Scientist: A leucine on a helix of our target, protein adenylyltransferase, meets several side chains of a 77-residue minibinder. What does the surface around it want?

The target sequence: MPTAIDLVTLLQRQIDVISREYGIRRIGLFGSVARGDDGAESDIDVLVEFADPVVTLDRYMDLKFCLEDLFGRRVGLVIRGTLKPRIRRSVEEETVYVEVPAPVL

The starting binder: SEEERKVEELIEAVERGAKRNNLEVVEAELDEDGYLYIEMYSPERKKYIVLVLDVDNVRAEVDENGRLYIYPYEEEQ

Predicted starting complex, target first:
């Protein structure tokens, strides 16, 4: 059974391509998977911060499906900027982040 | 009511944007905390996607080409 560490490792291996393709500044896992109390059929909750805070449905959809293909499980993709500040802080505190490469100038 | 009007406007915008992306809106539900859950189906991917919008703090707009933009909350309440 994949753990949060296993899922982070999967994402980490692809993050160079994924972050460039979708314009990702930060991304990580939160919720039951990050707490270690998920079942095998639980959604994987992912918190994403895009470099551009204005998000199109195209980019959101494509990233969600990309992550679902990567993980082989349903993904609950949450955009950081759409959370209220207090909730955002709470979610970020439990998020296990992947190391996203710095943008190449 | 103003909330009902805002919810209807958000759903309409998402429906227009969904059509551009070959998505079918199958359900919309407002929870007690003011989050609107809009479930869409992708026939191409045979998968569902749920868009969650804070109706008080997020704007959604559709341009003349049907592209849906989501503006995160940036202003004081």
């Amino acid at each position: 059974m994949p753990t949060a560490i296993d899922l982070v490792t999967l994402l980490q291996r692809q993050i160079d391509v994924i972050s460039r393709e979708y314009g990702i500044r930060r991304i990580g896992l939160f919720g039951s998977v990050a707490r270690g109390d998920d079942g095998a059929e639980s959604d994987i909750d992912v918190l994403v911060e895009f470099a551009d805070p204005v998000v199109t449905l195209d980019r959101y959809m494509d990233l969600k499906f990309c992550l679902e293909d990567l993980f082989g499980r349903r993904v609950g993709l949450v955009i950081r900027g759409t959370l209220k500040p207090r909730i955002r802080r709470s979610v970020e505190e439990e998020t296990v982040y992947v190391e996203v490469p710095a943008p190449v100038l | 009511s103003e909330e009902e009007r805002k919810v209807e406007e958000l759903i309409e915008a998402v429906e227009r944007g969904a059509k551009r992306n070959n998505l079918e809106v199958v359900e919309a539900e407002l929870d007690e905390d003011g989050y609107l859950y809009i479930e869409m189906y992708s026939p191409e991917r045979k998968k569902y996607i749920v868009l969650v919008l804070d109706v008080d703090n997020v704007r959604a707009e559709v341009d003349e080409n049907g592209r849906l933009y989501i503006y995160p909350y940036e202003e004081e309440q």

Colleague: Every structure and binding effect here is computed, not measured.

Scientist: What comes of the binder edits G17→V/Y69→F, in helix 1 and strand 5?

Colleague: The predicted effect is strongly negative. Originally, G17 grazes that leucine, target L57, and Y69 rests on target V54 and T56. The mutant has no reliable placement. Valine may crowd the leucine, but neither edit is isolated. The start remains the running best.

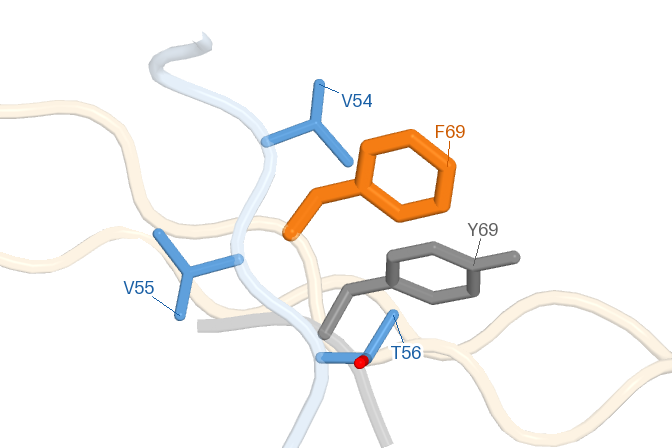
Binder Y69→F beside target V54, V55 and T56, with the old side chain gray, the new one orange and target residues blue. Each close-up shows one of several predicted models, with close polar atoms joined by dashes; the description keeps to bonds found in a majority of the models.

Scientist: And Y35→A/S42→H, both in strand 2?

Colleague: The modelled interface improves, making this the running best. Alanine gives up the tyrosine's faint contact with target K84 and I87. Histidine lies against target F65, which serine hardly reaches. Pairing two rings could explain the gain, though the edits arrive together.

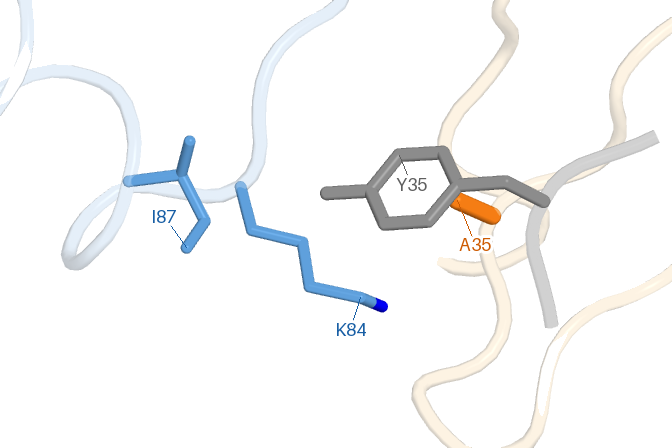
Binder Y35→A with target K84 and I87.

Scientist: What about G17→E/I70→H, in helix 1 and strand 5?

Colleague: The predicted effect is negative, so neither stays. Glutamate reaches target L57 but brings a like charge near target D58. Histidine loses the backbone hydrogen bond between I70 and target V55, and binder Y48 and V50 lose their bonds to target K64 and Y60. Repulsion and disturbed backbone pairing may both contribute.

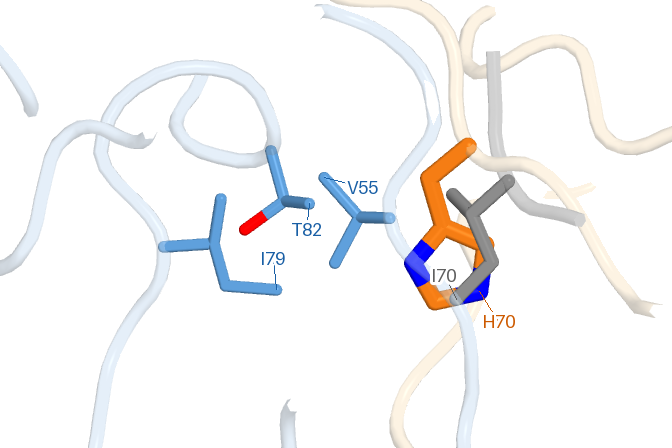
Binder I70→H among target V55, I79 and T82.

Scientist: How does L68→F fare, in strand 5?

Colleague: The modelled interface deteriorates, and leucine stays. Both residues touch target L57 and form a backbone hydrogen bond with it, so the contacts don't explain the loss. Perhaps the rigid ring fits less well.

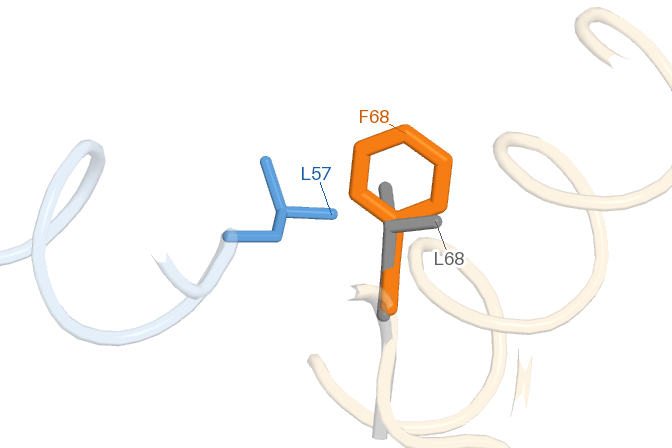
Binder L68→F beside target L57.

Scientist: Take K47→Y/L68→Y, in strands 3 and 5.

Colleague: That has a large negative predicted effect and is dropped. In the running best, K47 lies on target F65 and forms a salt bridge with target E68, while L68 meets target L57. The mutant cannot be placed with confidence. Lost charge at one position or added bulk at the other could be responsible.

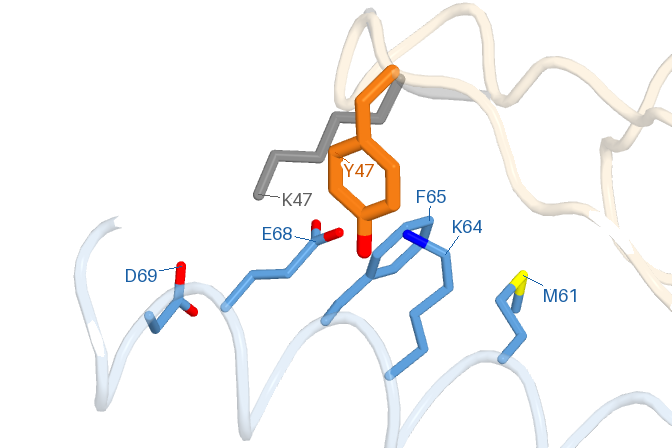
Binder K47→Y, laid onto the earlier design's pose, near target F65, E68 and D69.

Scientist: What does D54→Y do in strand 3?

Colleague: The predicted effect is about neutral. Aspartate forms a salt bridge with target K84, whereas tyrosine spreads over target L83, K84 and I87. Added packing seems to offset the lost charge pair. The running best keeps D54.

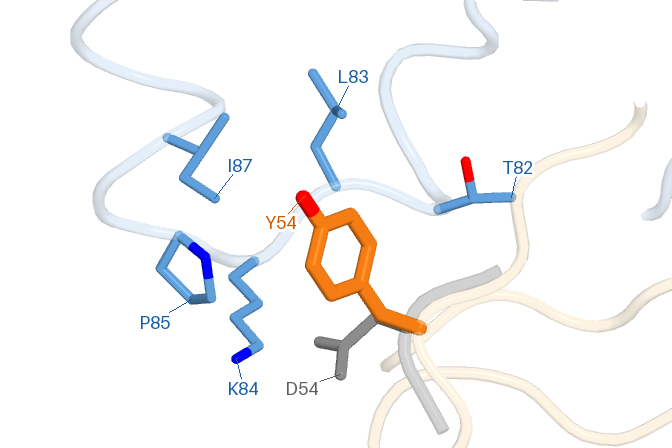
Binder D54→Y with target L83, K84 and I87.

Scientist: And G17→L/K47→E, in helix 1 and strand 3?

Colleague: The modelled interface deteriorates sharply, with no dependable arrangement of the chains, so both are discarded. Leucine adds bulk where glycine skims target L57. Glutamate puts a negative charge where lysine pairs with target E68. Crowding and repulsion are both plausible.

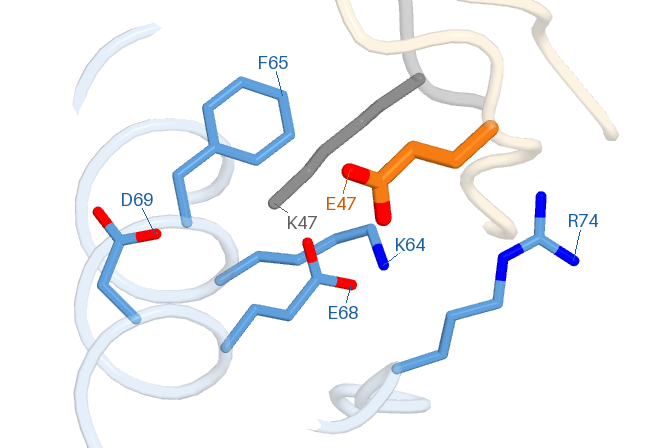
Binder K47→E near target F65, E68 and D69.

Scientist: What happens with L53→Y/L68→F, in strands 3 and 5?

Colleague: The predicted effect is strongly negative, and both leucines stay. L53 ordinarily brushes target T82 and L68 sits against target L57, but the mutant's placement is uncertain. It fares worse than L68→F alone, suggesting that the tyrosine adds a cost here.

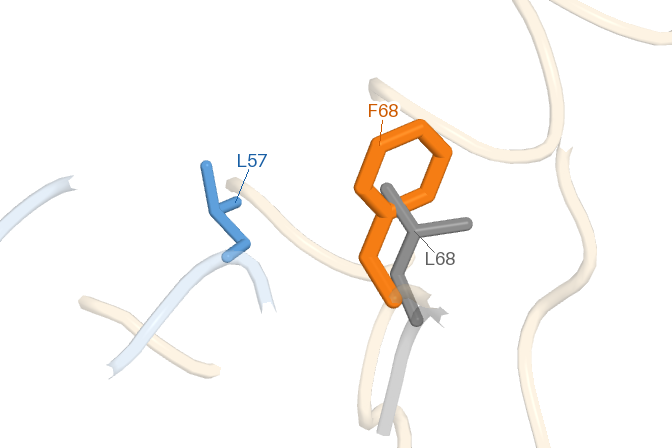
Binder L68→F with target L57.

Scientist: Suppose A35→Y restores the tyrosine in strand 2.

Colleague: The modelled interface is about as good as before, so A35 stays. Alanine has no lasting contact, while tyrosine touches target L83 and K84 and hydrogen-bonds to the latter's backbone, to no evident benefit. That points to S42→H as the source of the earlier gain.

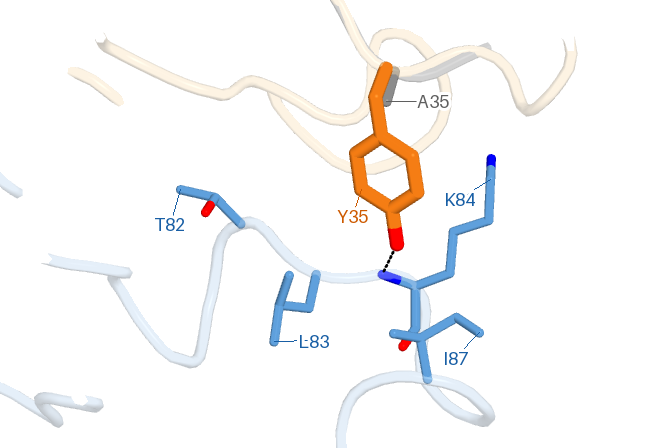
Binder A35→Y beside target L83 and K84.

Scientist: What about G17→F alone, in helix 1?

Colleague: A large negative effect is predicted, and glycine stays. The ring reaches target L57 and M61, but binder N21 loses its packing against target D58 and M61, and binder L23 comes off target L57. Although binder L51 gains contact with that leucine, the ring appears to wedge its helix away from the target.

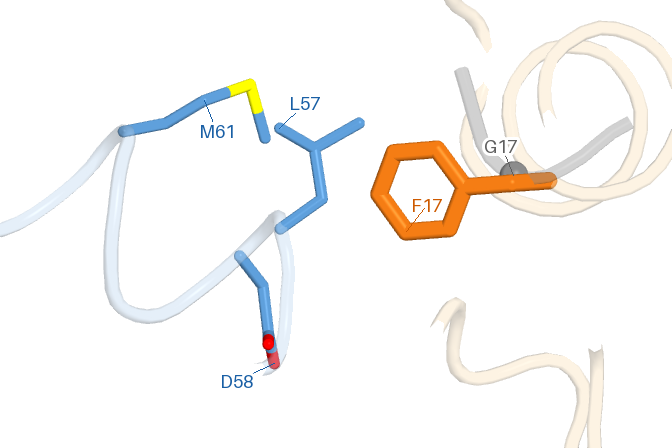
Binder G17→F with target L57, D58 and M61.

Scientist: And N21→D, one turn along that helix?

Colleague: Essentially no change is predicted, so N21 is retained. Both residues lie against target D58 and M61. Asparagine hydrogen-bonds to D58, and aspartate bonds to its backbone while bringing like charges together. New contacts from binder D33 to target K84 and binder L53 to target T82 may compensate.

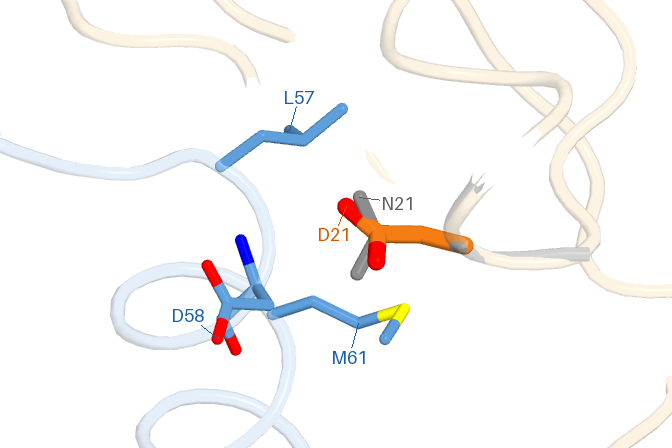
Binder N21→D near target L57, D58 and M61.

Scientist: How does P72→A turn out, in strand 5?

Colleague: The predicted effect is positive, and this becomes the running best. Proline touches target P53 and G81, while alanine keeps only G81. Elsewhere, binder L53 settles onto target T82 and binder R45 loses a salt bridge to target D69. Removing proline's backbone constraint may let the strand sit more comfortably, though the contacts give no clear reason.

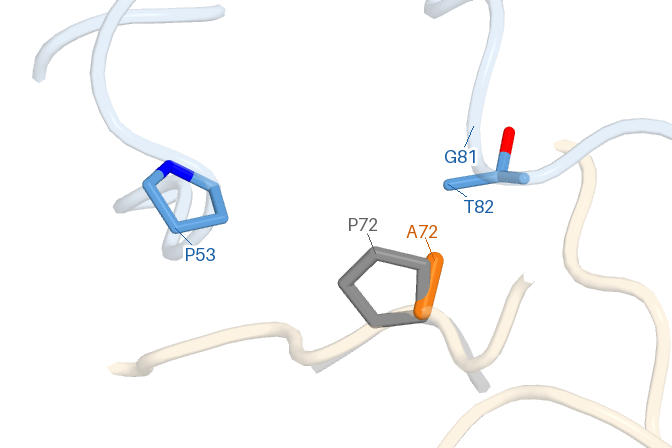
Binder P72→A with target P53, G81 and T82.

Scientist: What of V58→L/Y71→V, in strands 4 and 5?

Colleague: The modelled interface deteriorates greatly, so neither is kept. The positions still touch target T82 and V54, respectively. However, binder L53 loses its packing on target T82, binder D54 its backbone bond to the same residue, and binder D56 its salt bridge to target K84. Binder E74 also nears the like-charged target E49. The longer leucine may displace the target loop, but the edits aren't separated.

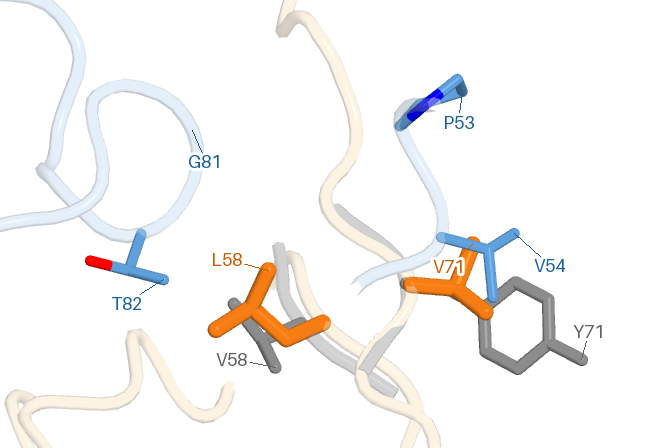
Binder V58→L/Y71→V beside target V54 and T82.

Scientist: And I49→L, in strand 3?

Colleague: It improves the modelled interface and joins the running best. Both isomers contact target Y60, M61, K64 and F65, so the partners don't explain it. Leucine branches farther from the backbone, which may suit this largely hydrophobic helix face.

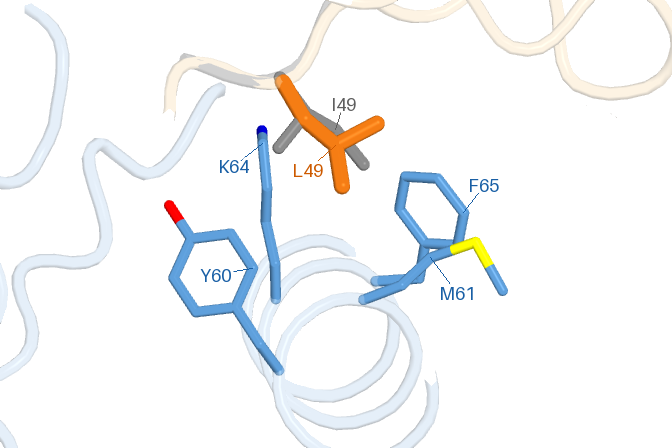
Binder I49→L against target Y60, M61, K64 and F65.

Scientist: What does the strand 3 edit D54→Y do in this background?

Colleague: Here the predicted effect is negative, and aspartate stays. D54 now has a backbone hydrogen bond to target T82 as well as its salt bridge to target K84. Tyrosine lies on target L83 and K84 but makes neither link, and binder D56 loses its bridge to that lysine too. The same edit apparently costs more when there is a network to disrupt.

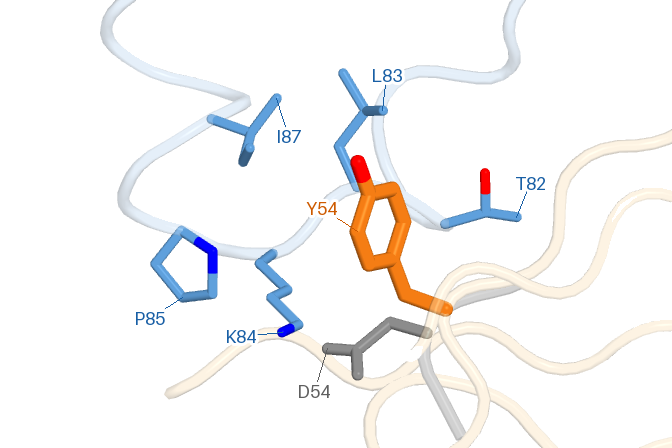
Binder D54→Y near target T82, L83 and K84.

Scientist: How about K47→R/Y48→D, neighbors in strand 3?

Colleague: The predicted effect is positive, and both enter the running best. Arginine keeps the contacts with target F65 and E68, adding a hydrogen bond to the F65 backbone and a salt bridge to target D69. Aspartate retains its position's backbone bond to target K64 and adds salt bridges to target K64 and R74. Matching charges probably helps, though neither edit can take sole credit.

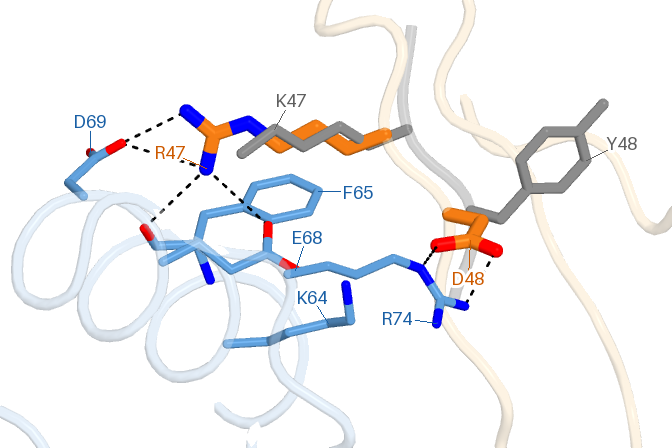
Binder K47→R/Y48→D with target K64, F65, E68, D69 and R74.

Scientist: And D48→Y/L49→I, in the same strand?

Colleague: The modelled interface deteriorates, leaving the running best in place. Tyrosine keeps the backbone bond to target K64 but forfeits both salt bridges. Isoleucine touches target F65 in addition to leucine's current partners, target Y60, M61 and K64, yet it was the less favored isomer earlier. Both reversals may contribute.

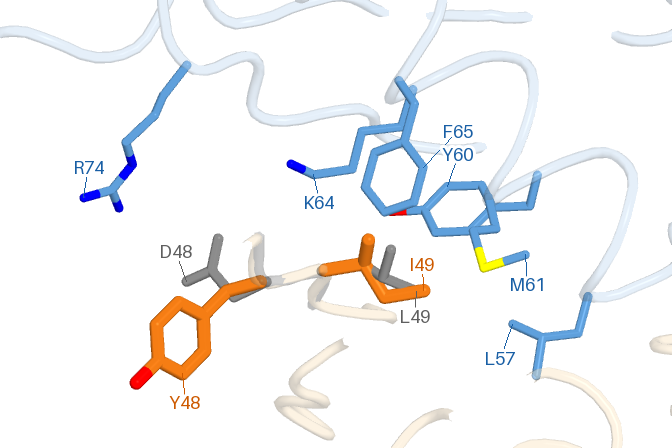
Binder D48→Y/L49→I among target Y60, M61, K64, F65 and R74.

Scientist: Which design is best overall?

Colleague: The one carrying Y35→A/S42→H/K47→R/Y48→D/I49→L/P72→A. Its interface is confidently modelled, and predicted to be far better than the starting one.

Its sequence: SEEERKVEELIEAVERGAKRNNLEVVEAELDEDGALYIEMYHPERKRDLVLVLDVDNVRAEVDENGRLYIYAYEEEQ

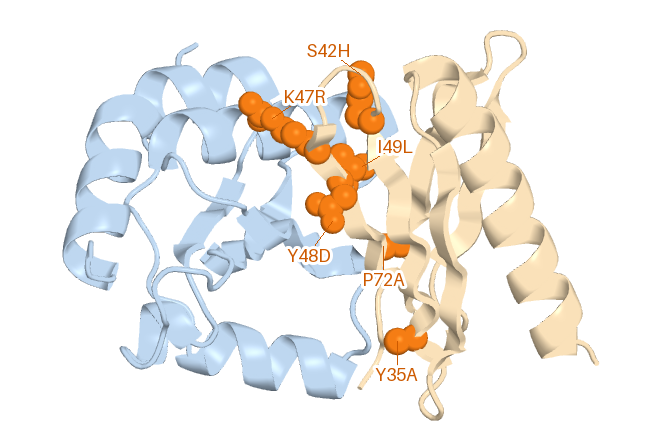
The whole final complex, with the target pale blue, the binder pale orange and side chains that differ from the start as orange spheres.

Scientist: So what does this target want from a binder?

Colleague: The predictions favor aliphatic side chains against its helix, with binder L68 on target L57 and binder L49 on target Y60 and M61, plus binder H42 beside target F65. They favor complementary charges: binder R47 for target E68 and D69, binder D48 for target K64 and R74, and binder D54 and D56 for target K84. The best model also keeps backbone pairing from binder L68, I70 and D54 to target L57, V55 and T82, respectively, and has alanine in place of proline at binder position 72.

The predictions argue for keeping binder G17, since every mutant with a side chain there fares worse, although only phenylalanine appears alone. They also argue against aromatic rings at binder position 68, and against extra packing that comes at the expense of established hydrogen bonds and salt bridges.